User: The target is a DUF4145 domain-containing protein from Gammaproteobacteria.

Target sequence: MDRSLYKYSFSRENTPDWTCPTCKKGILRIIDDSFKNVETRDSLRNRDHPEWDPSCVEYIYSCVLRCNNDKCLEIVSSTGVGGADIEGFYNKHGYPDQHWVDYFRPTFFEPPLTIIDIPENCPIEVAEQLQESFRLFFCSPASAANNARASIESLLTVLGVPTHDMKSQRLSLKARLSHLPAEHSEFNTLFDAIRLFGNDGSHPDSKITTDDVMDAYELIEHVLQVLYKPAPKLPTEIVEKMAKKFDVCAKRQV

Starting minibinder sequence: MSREEIERIIREIERLQRELHEIMAEAARNGGWRNPDLSELKQRLRAKMKEYHRAQRELERLLRQ

A model of the two together, with the target as the first chain:
Amino acid sequence: MDRSLYKYSFSRENTPDWTCPTCKKGILRIIDDSFKNVETRDSLRNRDHPEWDPSCVEYIYSCVLRCNNDKCLEIVSSTGVGGADIEGFYNKHGYPDQHWVDYFRPTFFEPPLTIIDIPENCPIEVAEQLQESFRLFFCSPASAANNARASIESLLTVLGVPTHDMKSQRLSLKARLSHLPAEHSEFNTLFDAIRLFGNDGSHPDSKITTDDVMDAYELIEHVLQVLYKPAPKLPTEIVEKMAKKFDVCAKRQV
Amino acid sequence: MSREEIERIIREIERLQRELHEIMAEAARNGGWRNPDLSELKQRLRAKMKEYHRAQRELERLLRQ
Repeated sequence: MDRSLYKYSFSRENTPDWTCPTCKKGILRIIDDSFKNVETRDSLRNRDHPEWDPSCVEYIYSCVLRCNNDKCLEIVSSTGVGGADIEGFYNKHGYPDQHWVDYFRPTFFEPPLTIIDIPENCPIEVAEQLQESFRLFFCSPASAANNARASIESLLTVLGVPTHDMKSQRLSLKARLSHLPAEHSEFNTLFDAIRLFGNDGSHPDSKITTDDVMDAYELIEHVLQVLYKPAPKLPTEIVEKMAKKFDVCAKRQV
Repeated sequence: MSREEIERIIREIERLQRELHEIMAEAARNGGWRNPDLSELKQRLRAKMKEYHRAQRELERLLRQ
């Protein structure tokens, strides 16, 4: 996972190469005339402050993006916040200088960006919860964490782990992990780490950062690839081509 | 205002240039100015640029005399 695609603010001059969430092949590009950047009410009122400078500016933005894959052309909407910050550069004389650049931080994408690779064979219940986690990632890391935990609970159900005990009472996620089949025991530590992480995300004073959520996503991606990524296809066409060309037995029989 | 004052300001400008180059190099090593973890480095750049421009203006003032 390239974290710079999802972690960093962007400028109109340097927009991340967000992978299309639908085709997984194209890159999302902002439709130029769709980008609207408006200073907030509080930002405008703050301009009267004696110590005001451009770093005090606050924006709201909205835009529409289009996938550049001609066979896809998906449309994604985005909104978020912005401000101004400095960048260093070397001027035409080779000396250090600085300029103000408008930066934007996404808080929402619709449809959500696919932050990790979800194998095609992944159960729909798991994939849908991960999509909801991706939607929340940009505005609420804690909510994204809770949804990542929910995807693991759904995954455990698909793997045959009970949801209730013999008295029809709901098992805690910790208790469910003790029932993980032996063939999946390699994932116990991973699932428990995601459990602890997701429990924190349900608290109002959560300390969860975007990096913490991205760590959980890498763990989930690993599990899903082991469970649901198909084995590489045999290159049957190449095998047949070589067999036809180099079949010594057939040539010798002539 | 002496030639000593001009020489002092020139040395200060040269020191500030070296510090600015180090800040620029640190940003490059850390993925450039878009990296959100560089807020302290941006504050240092802004402060050093302010010192640098002040020293340049003072030198220009003295040289016009």

Model: All structures and effects on binding discussed here are inferred by computation, not observed in experiments.

User: What does Met49Leu in the binder do?

Model: Met49, in the binder's second helix, rests against the target's Asp97 and Gln98. The candidate is predicted to bind about as well as the starting design, which remains the baseline. Leucine reaches the same residues, suggesting that either hydrophobic side chain can cover this patch.

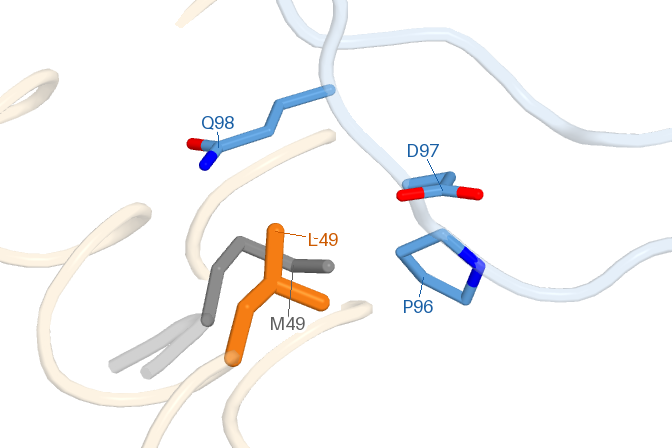
Met49Leu is shown near target Pro96, Asp97 and Gln98, with the old side chain gray, the new one orange and target residues blue. Only one of the repeated predictions is pictured each time, with dashes for its possible hydrogen bonds; the text follows the consensus of the predictions, so the two can differ.

User: What about Met24His with Tyr52Phe?

Model: Met24, in the first helix, lies across the target strand at Gly88, Phe89 and Tyr90, while Tyr52, in the second, grazes target Tyr95 and Pro96. The pair is predicted to impair binding and is dropped. His24 adds contact with Pro96 and hydrogen bonds to the target backbone at Phe89 and Asp97. However, Phe52 has no lasting contact, and binder Arg46 loses its salt bridge to target Asp53. These losses may outweigh the new bonds, but neither substitution can be singled out.

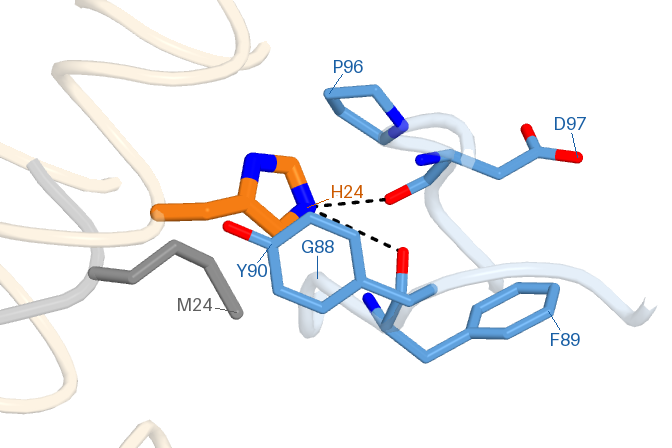
Met24His is shown with target Gly88, Phe89, Tyr90, Pro96 and Asp97.

User: How do Gln17Glu and Met24Tyr fare together?

Model: Gln17, in the first helix, only brushes target Tyr95, and Met24 covers Gly88 through Tyr90. This candidate is comparable by the score, so the baseline stays. Glu17 and Tyr24 both meet target Pro96, and Tyr24 hydrogen bonds to the backbone of Phe89 and Asp97. Binder Tyr52 also settles against Pro96 as His21 leaves it, so the gains and losses may cancel.

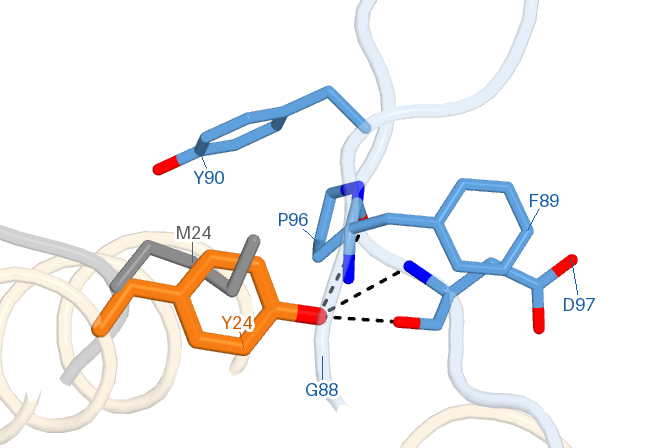
Met24Tyr appears beside target Gly88, Phe89, Tyr90, Pro96 and Asp97.

User: And Leu45Lys with Tyr52Phe?

Model: Leu45, in the second helix, sits against target Ile86, and Tyr52 skims Tyr95 and Pro96. The candidate is predicted to bind far worse and is discarded. It has no reliable placement on the target, so its contacts cannot be read. Putting a charge against hydrophobic Ile86 is a plausible cost, though Tyr52Phe may contribute.

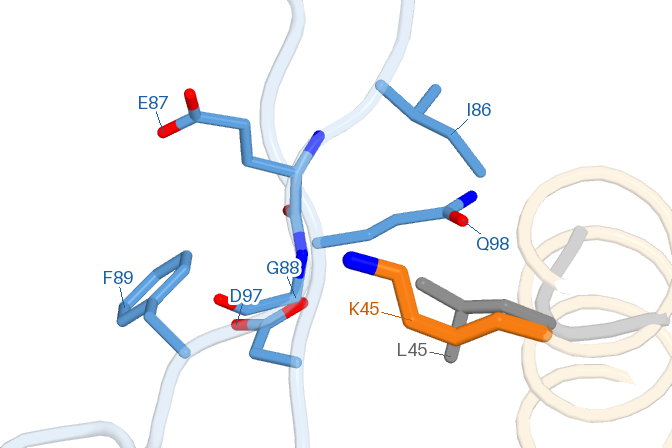
Leu45Lys is overlaid on the baseline pose, near target Ile86 through Phe89, Asp97 and Gln98.

User: What happens with Met24Gly and Lys42Phe?

Model: Met24 covers target Gly88 through Tyr90. Lys42, in the second helix, lies along target Asp85 and Ile86 and forms a salt bridge with the aspartate. The result is far inferior by the score, and neither substitution is kept. The binding arrangement is uncertain. Glycine removes a side chain and can loosen a helix, while phenylalanine cannot pair with a charge, so either could be responsible.

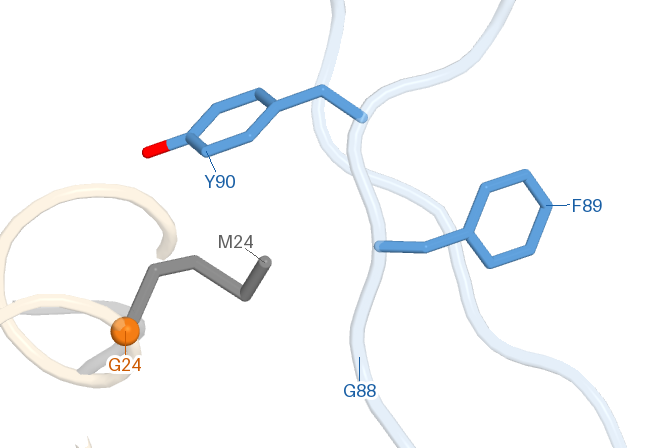
Met24Gly is superimposed on the baseline pose beside target Gly88, Phe89 and Tyr90.

User: What about Lys42Gln with Arg46Ser?

Model: Lys42 pairs with target Asp85. Arg46, a helical turn away, forms a salt bridge with target Asp53, hydrogen bonds to Ser55 and touches Ile86 and Trp100. These substitutions are predicted to impair binding greatly, leaving the baseline in place. No dependable pose emerges. Both remove positive charges facing aspartates, which suggests that charge pairing matters here without showing which pair matters more.

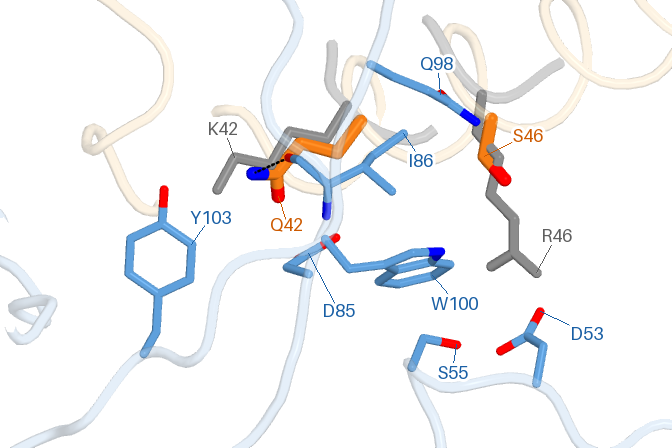
Lys42Gln and Arg46Ser are shown among target residues including Asp53, Ser55, Asp85, Ile86 and Trp100.

User: What does His21Gln do?

Model: His21, in the first helix, contacts target Tyr90 and Pro96 and hydrogen bonds to the tyrosine. Predicted binding is essentially unchanged, and the baseline keeps histidine. Gln21 retains only the Pro96 contact, while binder Met24 also reaches that proline. The bond to Tyr90 therefore seems dispensable, or its loss is offset.

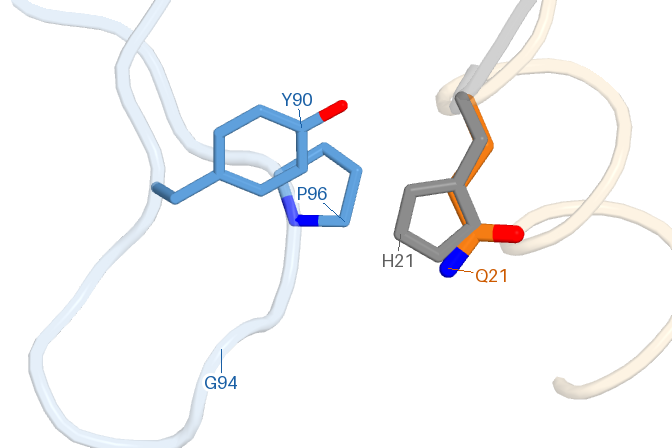
His21Gln is shown with target Tyr90, Gly94 and Pro96.

User: How about Pro36Gln?

Model: Pro36, in the loop between the binder's helices, touches target Lys7 and Tyr8. This candidate is predicted to bind better and becomes the baseline. Gln36 contacts target Tyr8, Ser9 and Tyr103 and hydrogen bonds to the Ser9 backbone. Binder Asp37 gains a hydrogen bond to Tyr8, while Arg46 and Lys50 settle against target Ser55 and Asp53, respectively. The longer, polar side chain probably suits the target loop's available backbone, and removing proline may let the binder's loop adjust.

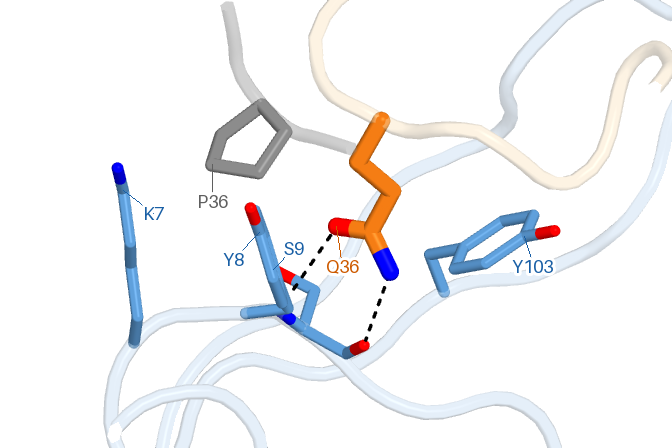
Pro36Gln appears with target Lys7, Tyr8, Ser9 and Tyr103.

User: What does Met49Leu do on this baseline?

Model: Met49 still rests on target Asp97 and Gln98. The candidate is again about level by the score, so methionine stays. Leucine preserves those contacts, and although small shifts occur elsewhere, the two side chains look interchangeable here.

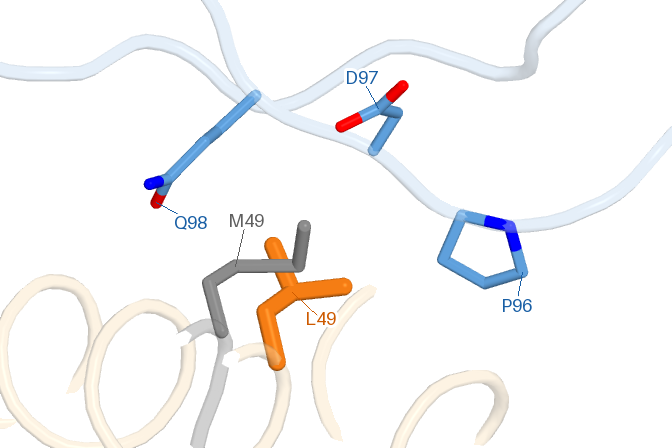
Met49Leu is shown beside target Pro96, Asp97 and Gln98.

User: And Met24Phe?

Model: Met24 spans target Gly88, Phe89 and Tyr90. The substitution is predicted to impair binding, so this candidate is set aside. The ring keeps those contacts and adds Pro96. Elsewhere, binder Arg46 gains contact with target Ile86, while Lys50 no longer lies against Asp53. The stiffer side chain may shift the binder, but the contacts offer no clear explanation.

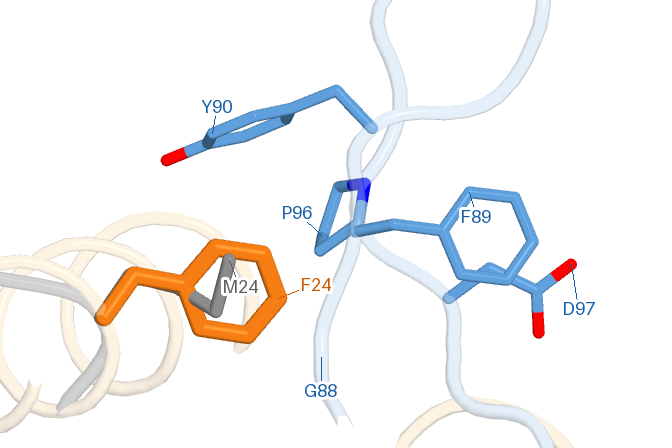
Met24Phe is shown near target Gly88 through Tyr90, Pro96 and Asp97, with the old binder overlaid on the new pose.

User: What happens with Lys50Tyr?

Model: Lys50, in the second helix, forms a salt bridge with target Asp53. The candidate is inferior by the score, and lysine is retained. Tyr50 finds no consistent partner. Despite some new contacts elsewhere, the hydrogen bonds from binder Asp37 to target Tyr8 and from binder Arg46 to target Ser55 disappear. A neutral ring probably cannot replace the positive charge beside this acidic loop residue.

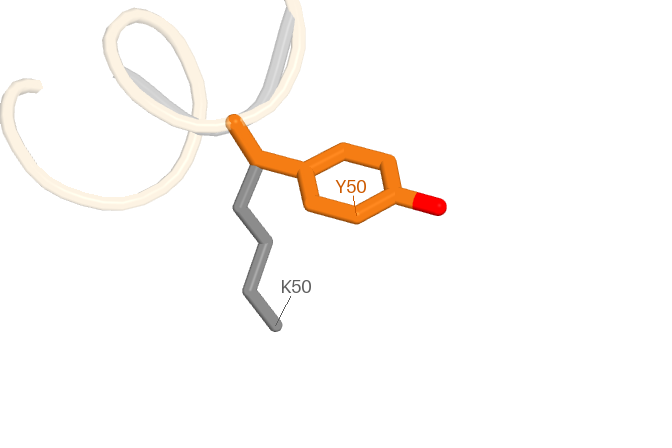
Lys50Tyr is shown with the old binder overlaid on the new pose and no target residue near enough to draw.

User: How does Leu20Phe fare?

Model: Leu20, in the first helix, leans on target Pro96. This candidate is predicted to bind worse and is not adopted. Phe20 touches Tyr90 as well as Pro96, but binder Gln36 loses its hydrogen bond to target Ser9 and its contact with Tyr103. Extra bulk here may disturb the fit at the loop.

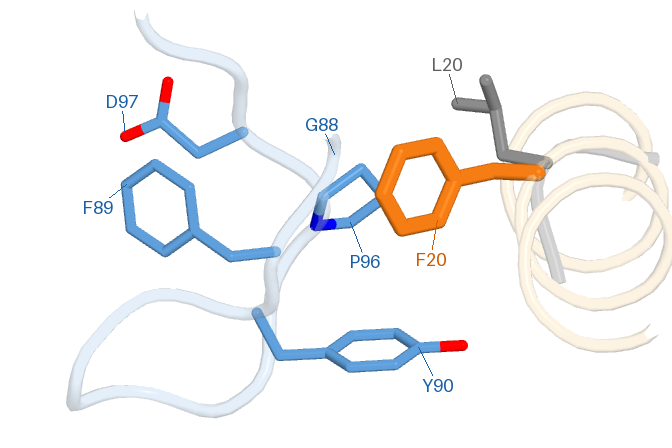
Leu20Phe is shown near target residues including Tyr90 and Pro96, with the old binder superimposed on the new pose.

User: What if Leu20Phe and Met24Phe are combined?

Model: Leu20 meets target Pro96, and Met24, a turn along the helix, covers Gly88 through Tyr90. The combination is inferior by the score, so the baseline holds. Both rings touch Pro96, but binder Gln36 fits less closely against target Ser9 and Tyr103, and Asp37 loses its hydrogen bond to target Tyr8. Again, the cost may fall on the loop.

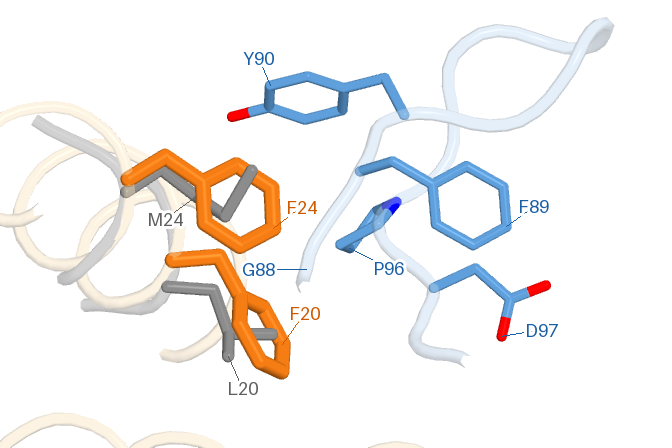
Leu20Phe and Met24Phe appear near target Gly88 through Tyr90, Pro96 and Asp97, with the old binder overlaid on the new pose.

User: What about Gln43Arg with His53Asn?

Model: Both sit in the binder's second helix, where Gln43 has no regular target partner and His53 just reaches target Gln98. The pair is predicted to impair binding and is dropped. Arg43 and Asn53 are no more engaged than their predecessors, and binder Lys42 loses contact with target Ile86. The contacts at the substituted positions do not explain the result.

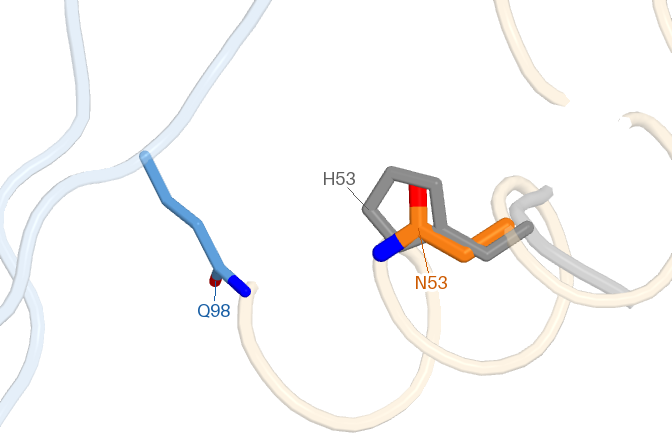
His53Asn is shown beside target Gln98.

User: How do Met24Phe and Arg34Lys fare together?

Model: Met24 lies over target Gly88 through Tyr90, while Arg34, in the binder's loop, makes only glancing contact with target Asn14, Glu87 and Tyr103. This candidate is superior by the score, and both substitutions enter the baseline. Phe24 extends to target Pro96, and Lys34 forms a salt bridge with Glu87. Since Met24Phe alone is predicted to bind worse, Arg34Lys makes the difference in this setting, perhaps because the shorter side chain places its charge better. Whether Lys34 needs Phe24 is untested.

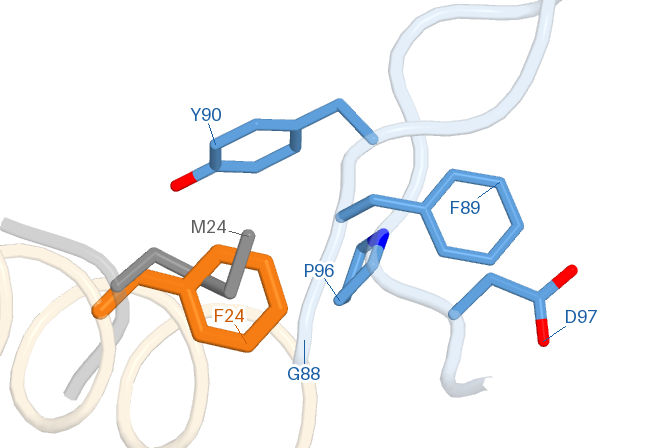
Met24Phe is shown with target Gly88, Phe89, Tyr90, Pro96 and Asp97.

User: What does Leu20Phe do now?

Model: Leu20 still rests against target Pro96. The candidate is predicted to bind worse, so leucine stays. Phe20 gains no new partner, and binder Gln17 loses contact with target Tyr95. Every candidate carrying Phe20 is inferior by the score, suggesting that the smaller, aliphatic leucine fits better.

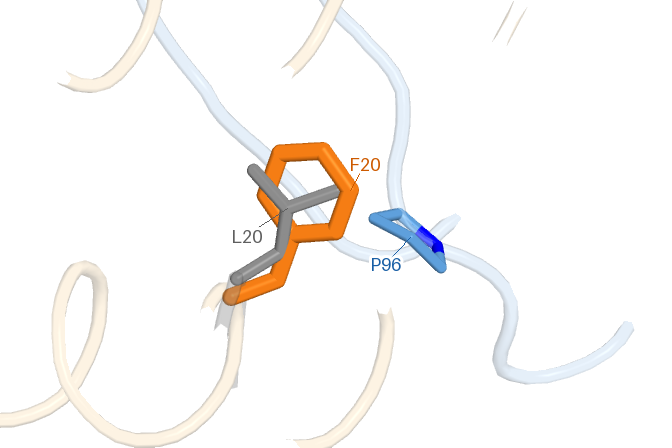
Leu20Phe appears beside target Pro96.

User: Which design is best overall?

Model: The design carrying Met24Phe, Arg34Lys and Pro36Gln is best. It is predicted to bind far better than the starting design, and its interface is modelled with confidence.

Final sequence: MSREEIERIIREIERLQRELHEIFAEAARNGGWKNQDLSELKQRLRAKMKEYHRAQRELERLLRQ

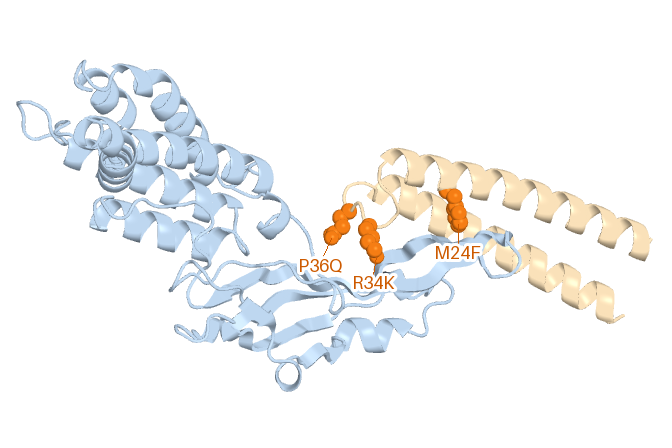
The whole final complex shows the target in pale blue, the binder in pale orange and the side chains changed from the start as orange spheres.

User: What does this target want from a binder?

Model: The predictions favor hydrophobic cover for the target's strands: binder Leu20 on Pro96, Phe24 across Gly88 through Tyr90 and Pro96, Leu45 on Ile86, and methionine or leucine at position 49 against Asp97 and Gln98. Phe24 is favored only alongside Lys34. Binder Trp33 lies on target Glu87 and Gly88 and hydrogen bonds to the Gly88 backbone, though no candidate tests it.

They also favor positive side chains facing the target's acids, with binder Lys34 at Glu87, Lys42 at Asp85, and Arg46 and Lys50 at Asp53. In the binder's loop, they prefer a glutamine at position 36 that can bond to the backbone of target Ser9.

They argue against phenylalanine at position 20 and tyrosine at position 50. Less certainly, because the substitutions come in pairs, they disfavor removing the charges at positions 42 and 46, adding one at 45, or placing glycine or histidine at 24. Added contacts at one position are best judged by whether the loop's hydrogen bonds and the salt bridges survive.